# Fitting a minibinder to a transposase helix-turn-helix protein

The surface this binder covers is an aromatic patch formed by two target helices and a long loop, with arginine and lysine side chains around its rim. The target is a putative transposase helix-turn-helix domain-containing protein from Oscillatoriophycideae, and the 64-residue minibinder lays two helices against it. All structures here are computed, and so is every judgment of whether binding rises, falls or holds.

Target sequence: MFVLEYKVKPKPNQIEAINEAIRTTQFVRNKVLRYWMDNRGVGKTELFRYNTALRKEFKFVDDLNSHACQTAVERTLRAITRFYDNCQNKVKGKKGYPKFKKHSRSVEYKVSGWKLSANKRHITFTDKKGIGTLKLIGSRDKYLSKINYTNLTPPCLLPLAFCLFSLGNLFCTTTY

Starting binder: GKTPREELEEQHAFLDALLAWMKPSSEEFAQNMAEILREDYGVITEIEKLPSGRYQLRITKYLN

Structure prediction before any mutation:
């Protein structure tokens, strides 16, 4: 797994769309955590089913890419399992617990919801949040050019994820 | 924001949900978990041995 860091310079309307996508991710994460706490014993399958229900109920949730919504569910699950794993591994001291977030800092587009330009200098977010196209600015873009990214066309061999932050950072990671 | 009391109640709700979510475990894990909950979170649990020979925890008292 590797991580590439880019800067982006969104226009004002793009900033608003990014923040709305981040707020949507926060909403889903917090709703899923509340649901898990209120419905004792529910597992992963039920939480993804609940995410589907949220998308049907709230247009602004449905506007976010479906895999990005699933990533918000996965964030909740990772926080829960991290606490459990720390207990199992006998980590001393307080281990924290998943908290409802007041301010999320990022939205992650995993698998789908984005498209790279042919020269890999631009990324376009394709869901209904309306982020649109951003220029990728960074000294480390050479690694993205060296990745066999064309393997992401059918057949796709190396799935990428793009985590977009409110501060204008964008991280590209492999999901392996 | 959230008061200290509200945050503590949220923590209690999380721990209760976690214990209901967990699969039954070994006796050693259950004992270690019970100790962690008591010492670090002020939560008293009961350890039950199931017919399978595995163990589960249930919260019985909040000290805080």
């Amino acid at each position: 797994m590797f991580v590439l860091e880019y800067k982006v310079k969104p226009k004002p309307n793009q900033i608003e769309a990014i923040n709305e996508a981040i707020r949507t991710t926060q909403f889903v994460r917090n709703k899923v955590l509340r649901y898990w706490m209120d419905n004792r014993g529910v597992g992963k399958t039920e939480l993804f089913r609940y995410n589907t229900a949220l998308r049907k109920e709230f247009k602004f949730v449905d506007d976010l890419n479906s895999h990005a919504c699933q990533t918000a569910v996965e964030r909740t699950l990772r926080a829960i399992t991290r606490f459990y794993d720390n207990c199992q591994n006998k980590v001393k001291g307080k281990k924290g617990y998943p908290k409802f977030k007041k301010h999320s800092r990022s939205v992650e587009y995993k698998v789908s919801g984005w498209k790279l330009s042919a020269n890999k200098r631009h990324i376009t977010f394709t869901d209904k949040k309306g982020i649109g196209t951003l220029k990728l600015i960074g000294s480390r873009d050479k690694y993205l050019s060296k990745i066999n990214y064309t393997n992401l066309t059918p057949p796709c061999l190396l799935p990428l994820a793009f985590c977009l932050f409110s501060l204008g950072n964008l991280f590209c990671t492999t999901t392996y | 924001g959230k008061t200290p009391r509200e945050e503590l109640e949220e923590q209690h709700a999380f721990l209760d949900a976690l214990l209901a979510w967990m699969k039954p475990s070994s006796e050693e894990f259950a004992q270690n978990m019970a100790e962690i909950l008591r010492e670090d979170y002020g939560v008293i649990t009961e350890i039950e041995k199931l017919p399978s020979g595995r163990y589960q925890l249930r919260i019985t008292k909040y000290l805080n």

Each mutant is made from, and compared with, the working design, meaning the best binder so far.

## Mutant 1

Problem: Binder Leu18 rests on target Trp36 and Phe83, and Glu28 forms a salt bridge with target Lys90. Is predicted binding gained or reduced with leucine 18 to tyrosine and glutamate 28 to lysine?

Solution: Greatly reduced, with no reliable placement of the binder. Tyrosine may crowd the aromatic patch, while lysine would put like charges together.

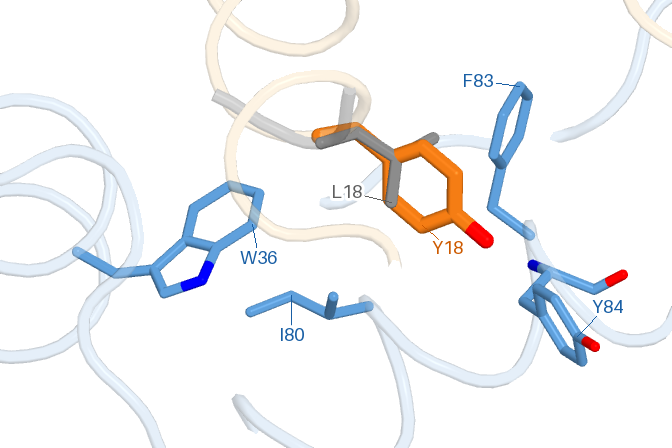
Leucine 18 to tyrosine near target Trp36, Ile80, Phe83 and Tyr84, with the old side chain gray, the new one orange and target residues blue. The close-ups each come from a single predicted structure, whose polar contacts are dashed; the text follows the consensus of the predictions, so the two can differ.

## Mutant 2

Problem: Binder Trp21 lies against target Trp36, Ile80 and Tyr84, and Asp40 pairs with target Lys95. Would you expect tryptophan 21 to arginine with aspartate 40 to glutamate to be a gain or a loss?

Solution: Seemingly a loss, and the binding mode becomes uncertain. Glutamate keeps the charge, so the likelier cause is arginine replacing a broad ring among hydrophobic neighbours.

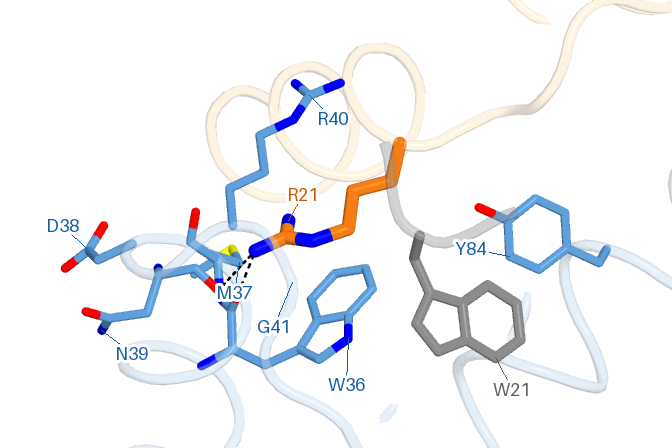
Tryptophan 21 to arginine near target Trp36, Met37, Arg40 and Tyr84.

## Mutant 3

Problem: Binder Ala13 grazes target Met37, and Phe29 contacts target Tyr84 and Gln88. Do alanine 13 to glutamate and phenylalanine 29 to lysine leave predicted binding better or worse?

Solution: Much better, and this becomes the working design. Glu13 forms a salt bridge with target Arg34, while Lys29 retains only Gln88. Binder Phe14 reaches target Ile80, and Trp21 trades target Tyr84 for Leu77 and a hydrogen bond to the Val42 backbone. The Asp40 salt bridge and a backbone hydrogen bond from binder Glu7 to target Tyr97 are lost. The new charge pair and resettled rings plausibly outweigh this, though neither mutation can be credited alone.

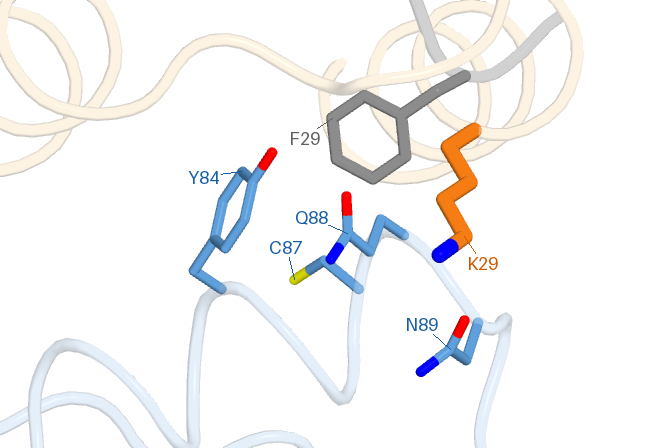
Phenylalanine 29 to lysine near target Tyr84, Cys87 and Gln88.

## Mutant 4

Problem: Binder Asp16 forms a salt bridge with target Arg40, and Asp40 now only brushes target Lys95. True or false: aspartate 16 to glutamate with aspartate 40 to glutamine weakens predicted binding.

Solution: True. The binder shifts, and Glu16 finds no lasting partner. Gln40 hydrogen-bonds to the backbone at target Val91 and Lys95, but binder Phe14 leaves target Ile80, Phe83 and Tyr97. New polar contacts apparently cannot repay the lost packing and Arg40 pairing.

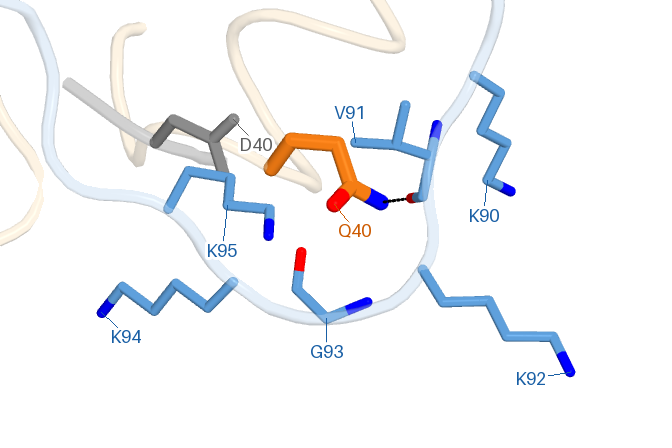
Aspartate 40 to glutamine near target Val91 and Lys95, with the old binder laid onto the new pose.

## Mutant 5

Problem: Binder Phe14 nestles among target Trp36, Ile80, Phe83, Tyr97 and Pro98, while Asp16 pairs with target Arg40. Do phenylalanine 14 to tyrosine and aspartate 16 to leucine improve the modelled fit?

Solution: No, predicted binding worsens sharply. The binder moves, neither new residue holds a steady contact, and binder Leu15 and Leu18 leave target Phe83. Burying a hydroxyl and removing a salt bridge could each contribute.

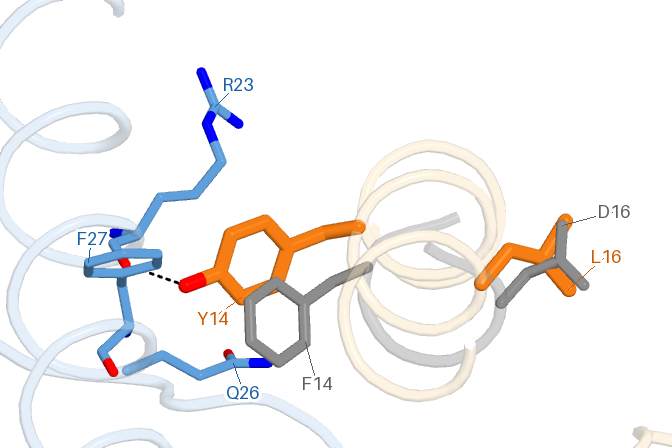
Phenylalanine 14 to tyrosine and aspartate 16 to leucine, with target Arg23, Gln26 and Phe27 drawn and the old binder laid onto the new pose.

## Mutant 6

Problem: Binder Leu18 contacts target Trp36 and Phe83, and Asp40 skims target Lys95. Predict which way leucine 18 to tyrosine with aspartate 40 to proline shifts affinity.

Solution: Steeply downward in the prediction, with no dependable pose. Tyrosine again may be too bulky, but proline could also distort the binder's second helix.

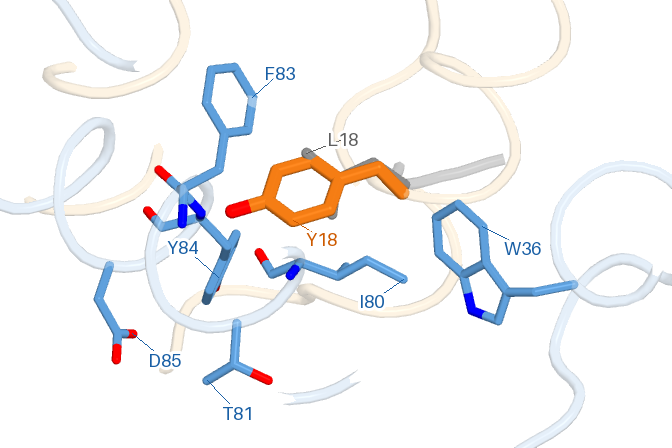
Leucine 18 to tyrosine near target Trp36, Phe83 and Tyr84, with the mutant laid onto the earlier design's pose.

## Mutant 7

Problem: Binder Phe14 fills the hollow around target Trp36 and Phe83, and Lys29 leans on target Gln88. Is predicted binding gained or reduced with phenylalanine 14 to threonine and lysine 29 to isoleucine?

Solution: Heavily reduced, and no convincing complex emerges. Threonine is probably too small and polar to replace the ring, and both new residues branch near the backbone, which helices tend to disfavour.

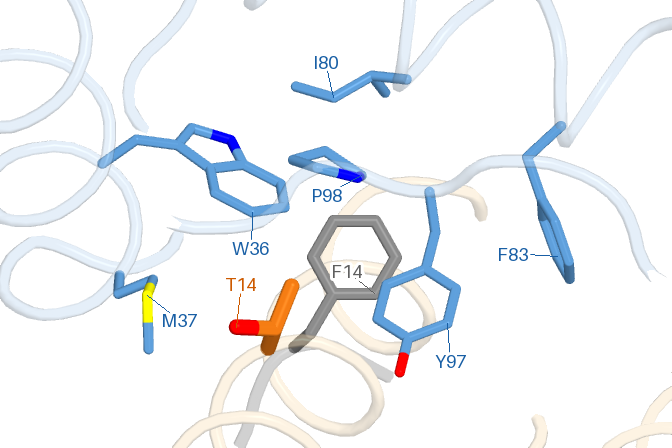
Phenylalanine 14 to threonine among target Trp36, Ile80, Phe83, Tyr97 and Pro98.

## Mutant 8

Problem: Binder Ala20 sits against target Arg40, and Lys29 against target Gln88. In your view, is alanine 20 to glutamate with lysine 29 to valine a gain or a loss?

Solution: Seemingly a large loss, with the modelled pose left in doubt. An acid beside arginine looks attractive, but there may be little room for it. Valine may also suit the helix and its polar surroundings poorly.

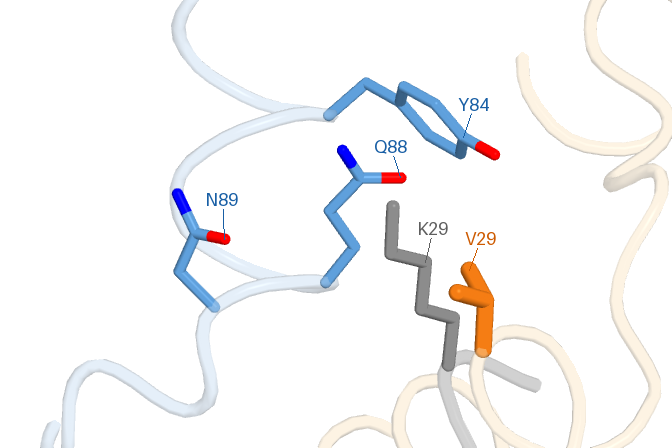
Lysine 29 to valine near target Tyr84, Gln88 and Asn89.

## Mutant 9

Problem: Binder Phe14 occupies the aromatic hollow, and Met22, in the loop between the binder's helices, touches target Tyr84. Do phenylalanine 14 to tyrosine and methionine 22 to phenylalanine leave predicted binding better or worse?

Solution: Far worse, without a trustworthy pose. A second setback involving Tyr14 suggests that the hollow dislikes a hydroxyl, although a rigid ring in the loop may share the blame.

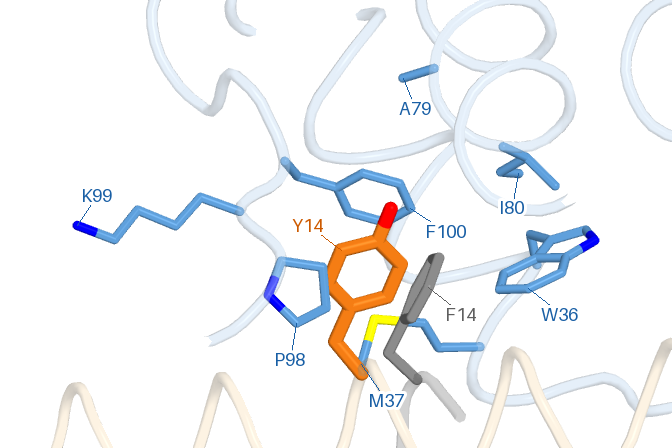
Phenylalanine 14 to tyrosine near target Trp36, Met37, Ile80 and Pro98.

## Mutant 10

Problem: Binder Gln11 lies on target Tyr97, and Ala20 on target Arg40. True or false: glutamine 11 to tyrosine with alanine 20 to glutamine weakens predicted binding.

Solution: True, by a wide margin. Both new residues keep the same partners, so the contacts do not explain the drop.

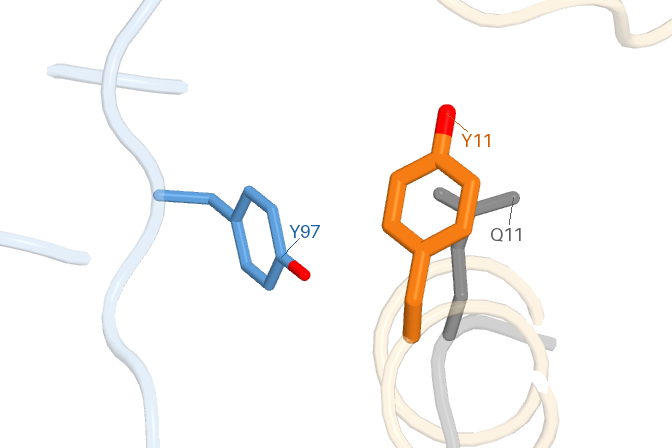
Glutamine 11 to tyrosine beside target Tyr97.

## Mutant 11

Problem: Binder Gly1 makes glancing contact with target Lys102, and Leu15 covers target Phe83. Do glycine 1 to alanine and leucine 15 to proline improve the modelled fit?

Solution: No, predicted binding falls steeply and the binder has no settled position. Proline is the likelier cause, since it interrupts backbone hydrogen bonding in the middle of the main binding helix.

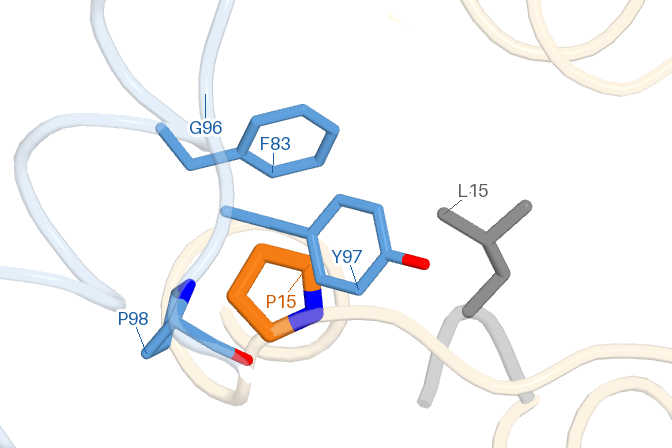
Leucine 15 to proline near target Phe83, Tyr97 and Pro98, with the mutant laid onto the earlier design's pose.

## Mutant 12

Problem: Binder Met22 touches target Tyr84, and Ile36 meets target Cys87, Lys90 and Lys95. Which way should methionine 22 to isoleucine with isoleucine 36 to leucine shift affinity?

Solution: Downward; affinity likely drops. Ile22 keeps Tyr84, but binder Pro24 loses it, and Leu36 retains only Cys87. Even these conservative shape changes seem to loosen the packing.

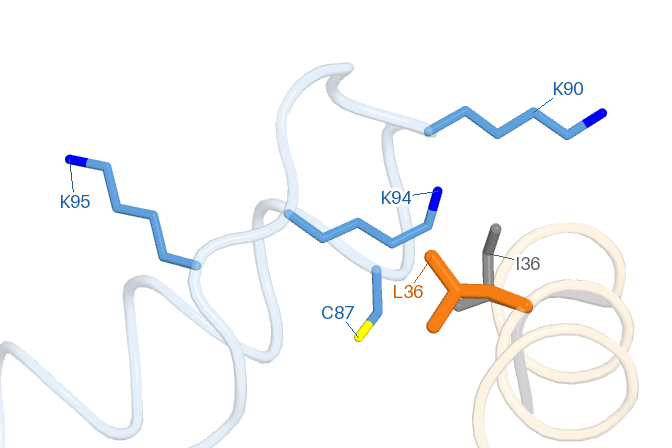
Isoleucine 36 to leucine near target Cys87, Lys90 and Lys95.

## Mutant 13

Problem: Binder Gly1 lies just within reach of target Lys102, and Met22 rests on target Tyr84. Is predicted binding gained or reduced with glycine 1 to glutamate and methionine 22 to tyrosine?

Solution: Strongly reduced. The binder relocates, leaving Glu1 without a stable partner and Tyr22 grazing target Glu5. Binder Phe14 loses target Ile80, and Ala17 loses Met37. As in mutant 9, the loop may not accommodate a ring here.

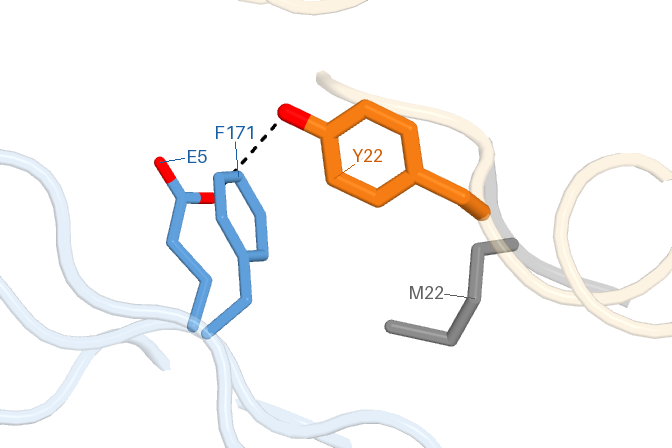
Methionine 22 to tyrosine, with target Glu5 and Phe171 drawn and the old binder laid onto the new pose.

## Mutant 14

Problem: Binder Leu18 contacts target Trp36 and Phe83, and Pro24 contacts target Tyr84. Would you expect leucine 18 to isoleucine with proline 24 to glutamine to be a gain or a loss?

Solution: Seemingly a severe loss, with no credible docking predicted. Position 18 may need leucine's particular shape, or the loop may depend on proline's rigidity.

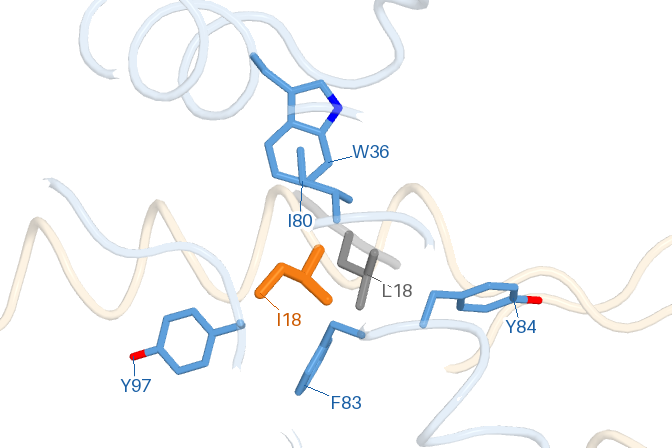
Leucine 18 to isoleucine near target Trp36, Phe83 and Tyr84, with the mutant laid onto the earlier design's pose.

## Mutant 15

Problem: Binder Met22 lies against target Tyr84, and Ile36 against target Cys87, Lys90 and Lys95. Do methionine 22 to glycine and isoleucine 36 to threonine leave predicted binding better or worse?

Solution: Better, and both mutations enter the working design. Gly22 hardly touches Tyr84, while Thr36 keeps Cys87 and Lys95 and adds a hydrogen bond to the Cys87 backbone. Binder Leu18 gains target Tyr84 and Phe14 gains Leu33 and Met37, although Trp21 loses its bond to Val42. Smaller residues may let the helices settle closer, but the two effects cannot be separated.

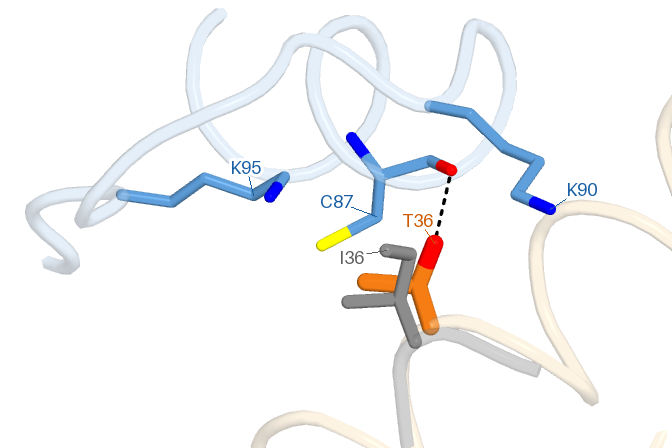
Isoleucine 36 to threonine near target Cys87, Lys90 and Lys95.

## Mutant 16

Problem: Binder Lys23 hydrogen-bonds through its backbone to target Tyr84, and Met33 spans target Tyr84, Cys87 and Gln88. True or false: lysine 23 to arginine with methionine 33 to leucine weakens predicted binding.

Solution: False; it barely shifts, and the working design stays. Arg23 preserves the bond, which needs no particular side chain. Leu33 touches only Tyr84, apparently enough hydrophobic cover.

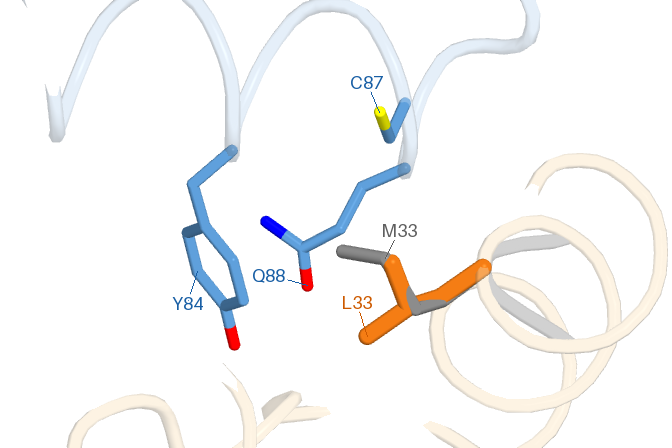
Methionine 33 to leucine near target Tyr84, Cys87 and Gln88.

## Mutant 17

Problem: Binder Lys23 again starts with its backbone bonded to target Tyr84, and Met33 against target Tyr84, Cys87 and Gln88. Do lysine 23 to arginine and methionine 33 to asparagine improve the modelled fit?

Solution: No, predicted binding is much worse and the pose is unreliable. Only position 33 differs from mutant 16, which points to asparagine, probably too polar for this site.

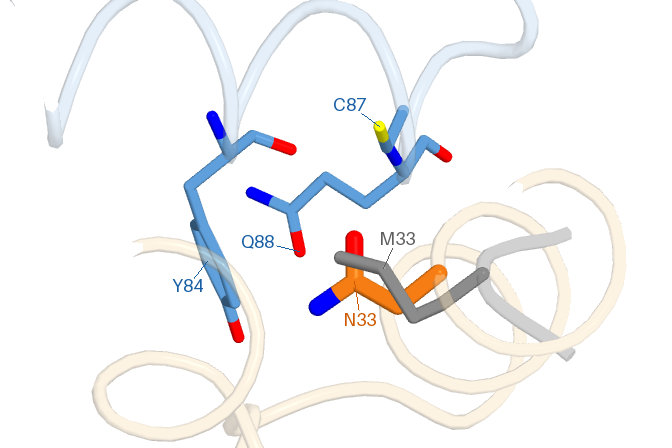
Methionine 33 to asparagine near target Tyr84, Cys87 and Gln88, with the mutant laid onto the earlier design's pose.

## Mutant 18

Problem: Binder Glu13 pairs with target Arg34, and Trp21 reaches target Trp36, Gly41, Leu77, Ile80, Thr81 and Tyr84. Predict which way glutamate 13 to methionine with tryptophan 21 to methionine shifts affinity.

Solution: Downward; affinity likely falls. Met13 only brushes target Arg34, Met37 and Asp38, and Met21 retains just Trp36. Methionine evidently replaces neither the charge nor the broad ring.

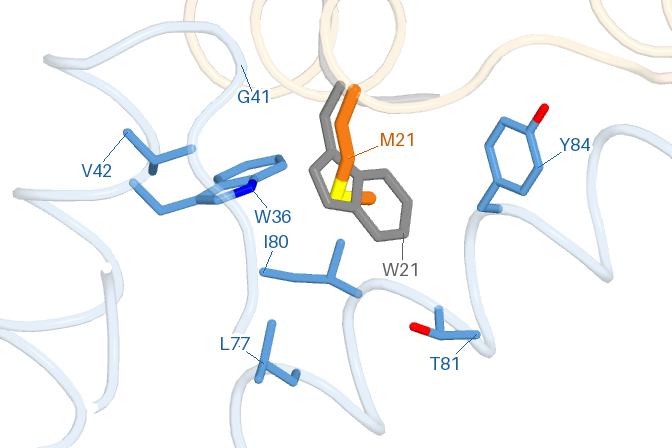
Tryptophan 21 to methionine near target Trp36, Leu77, Ile80 and Tyr84.

## What the target wants

The best design is mutant 15, predicted to bind far better than the start. It carries alanine 13 to glutamate, methionine 22 to glycine, phenylalanine 29 to lysine and isoleucine 36 to threonine.

Final binder: GKTPREELEEQHEFLDALLAWGKPSSEEKAQNMAETLREDYGVITEIEKLPSGRYQLRITKYLN

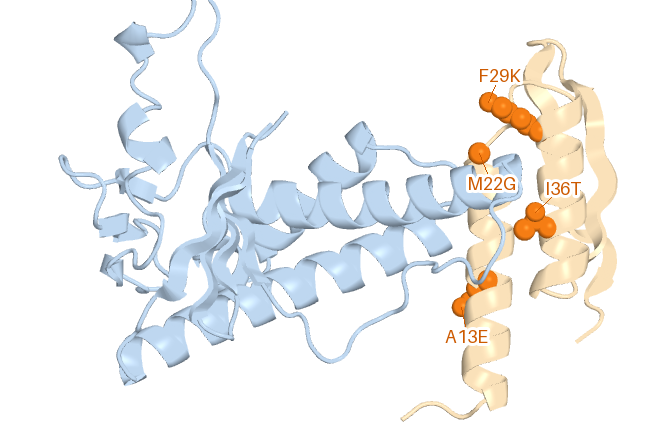
The whole final complex, with the target pale blue, the binder pale orange and side chains that differ from the start as orange spheres.

The predictions favor a hydrophobic core of binder Phe14, Leu15, Leu18 and Trp21 over target Trp36, Ile80, Phe83 and Tyr84, supported by methionine or leucine at binder position 33. At the rim they favor acids, with binder Glu13, Asp16, Glu35 and Asp40 meeting target Arg34, Arg40, Lys90 and Lys95 respectively in the final model. Compact residues appear to suit binder positions 20, 22 and 36, where threonine also bonds to the target backbone, and lysine fits at 29.

Since mutations come in pairs, most individual preferences remain inferences. With that caution, the predictions argue against tyrosine at binder positions 14 and 18, smaller replacements for Phe14 or Trp21, rings at 22, isoleucine or valine at 29, asparagine at 33, and proline within either helix.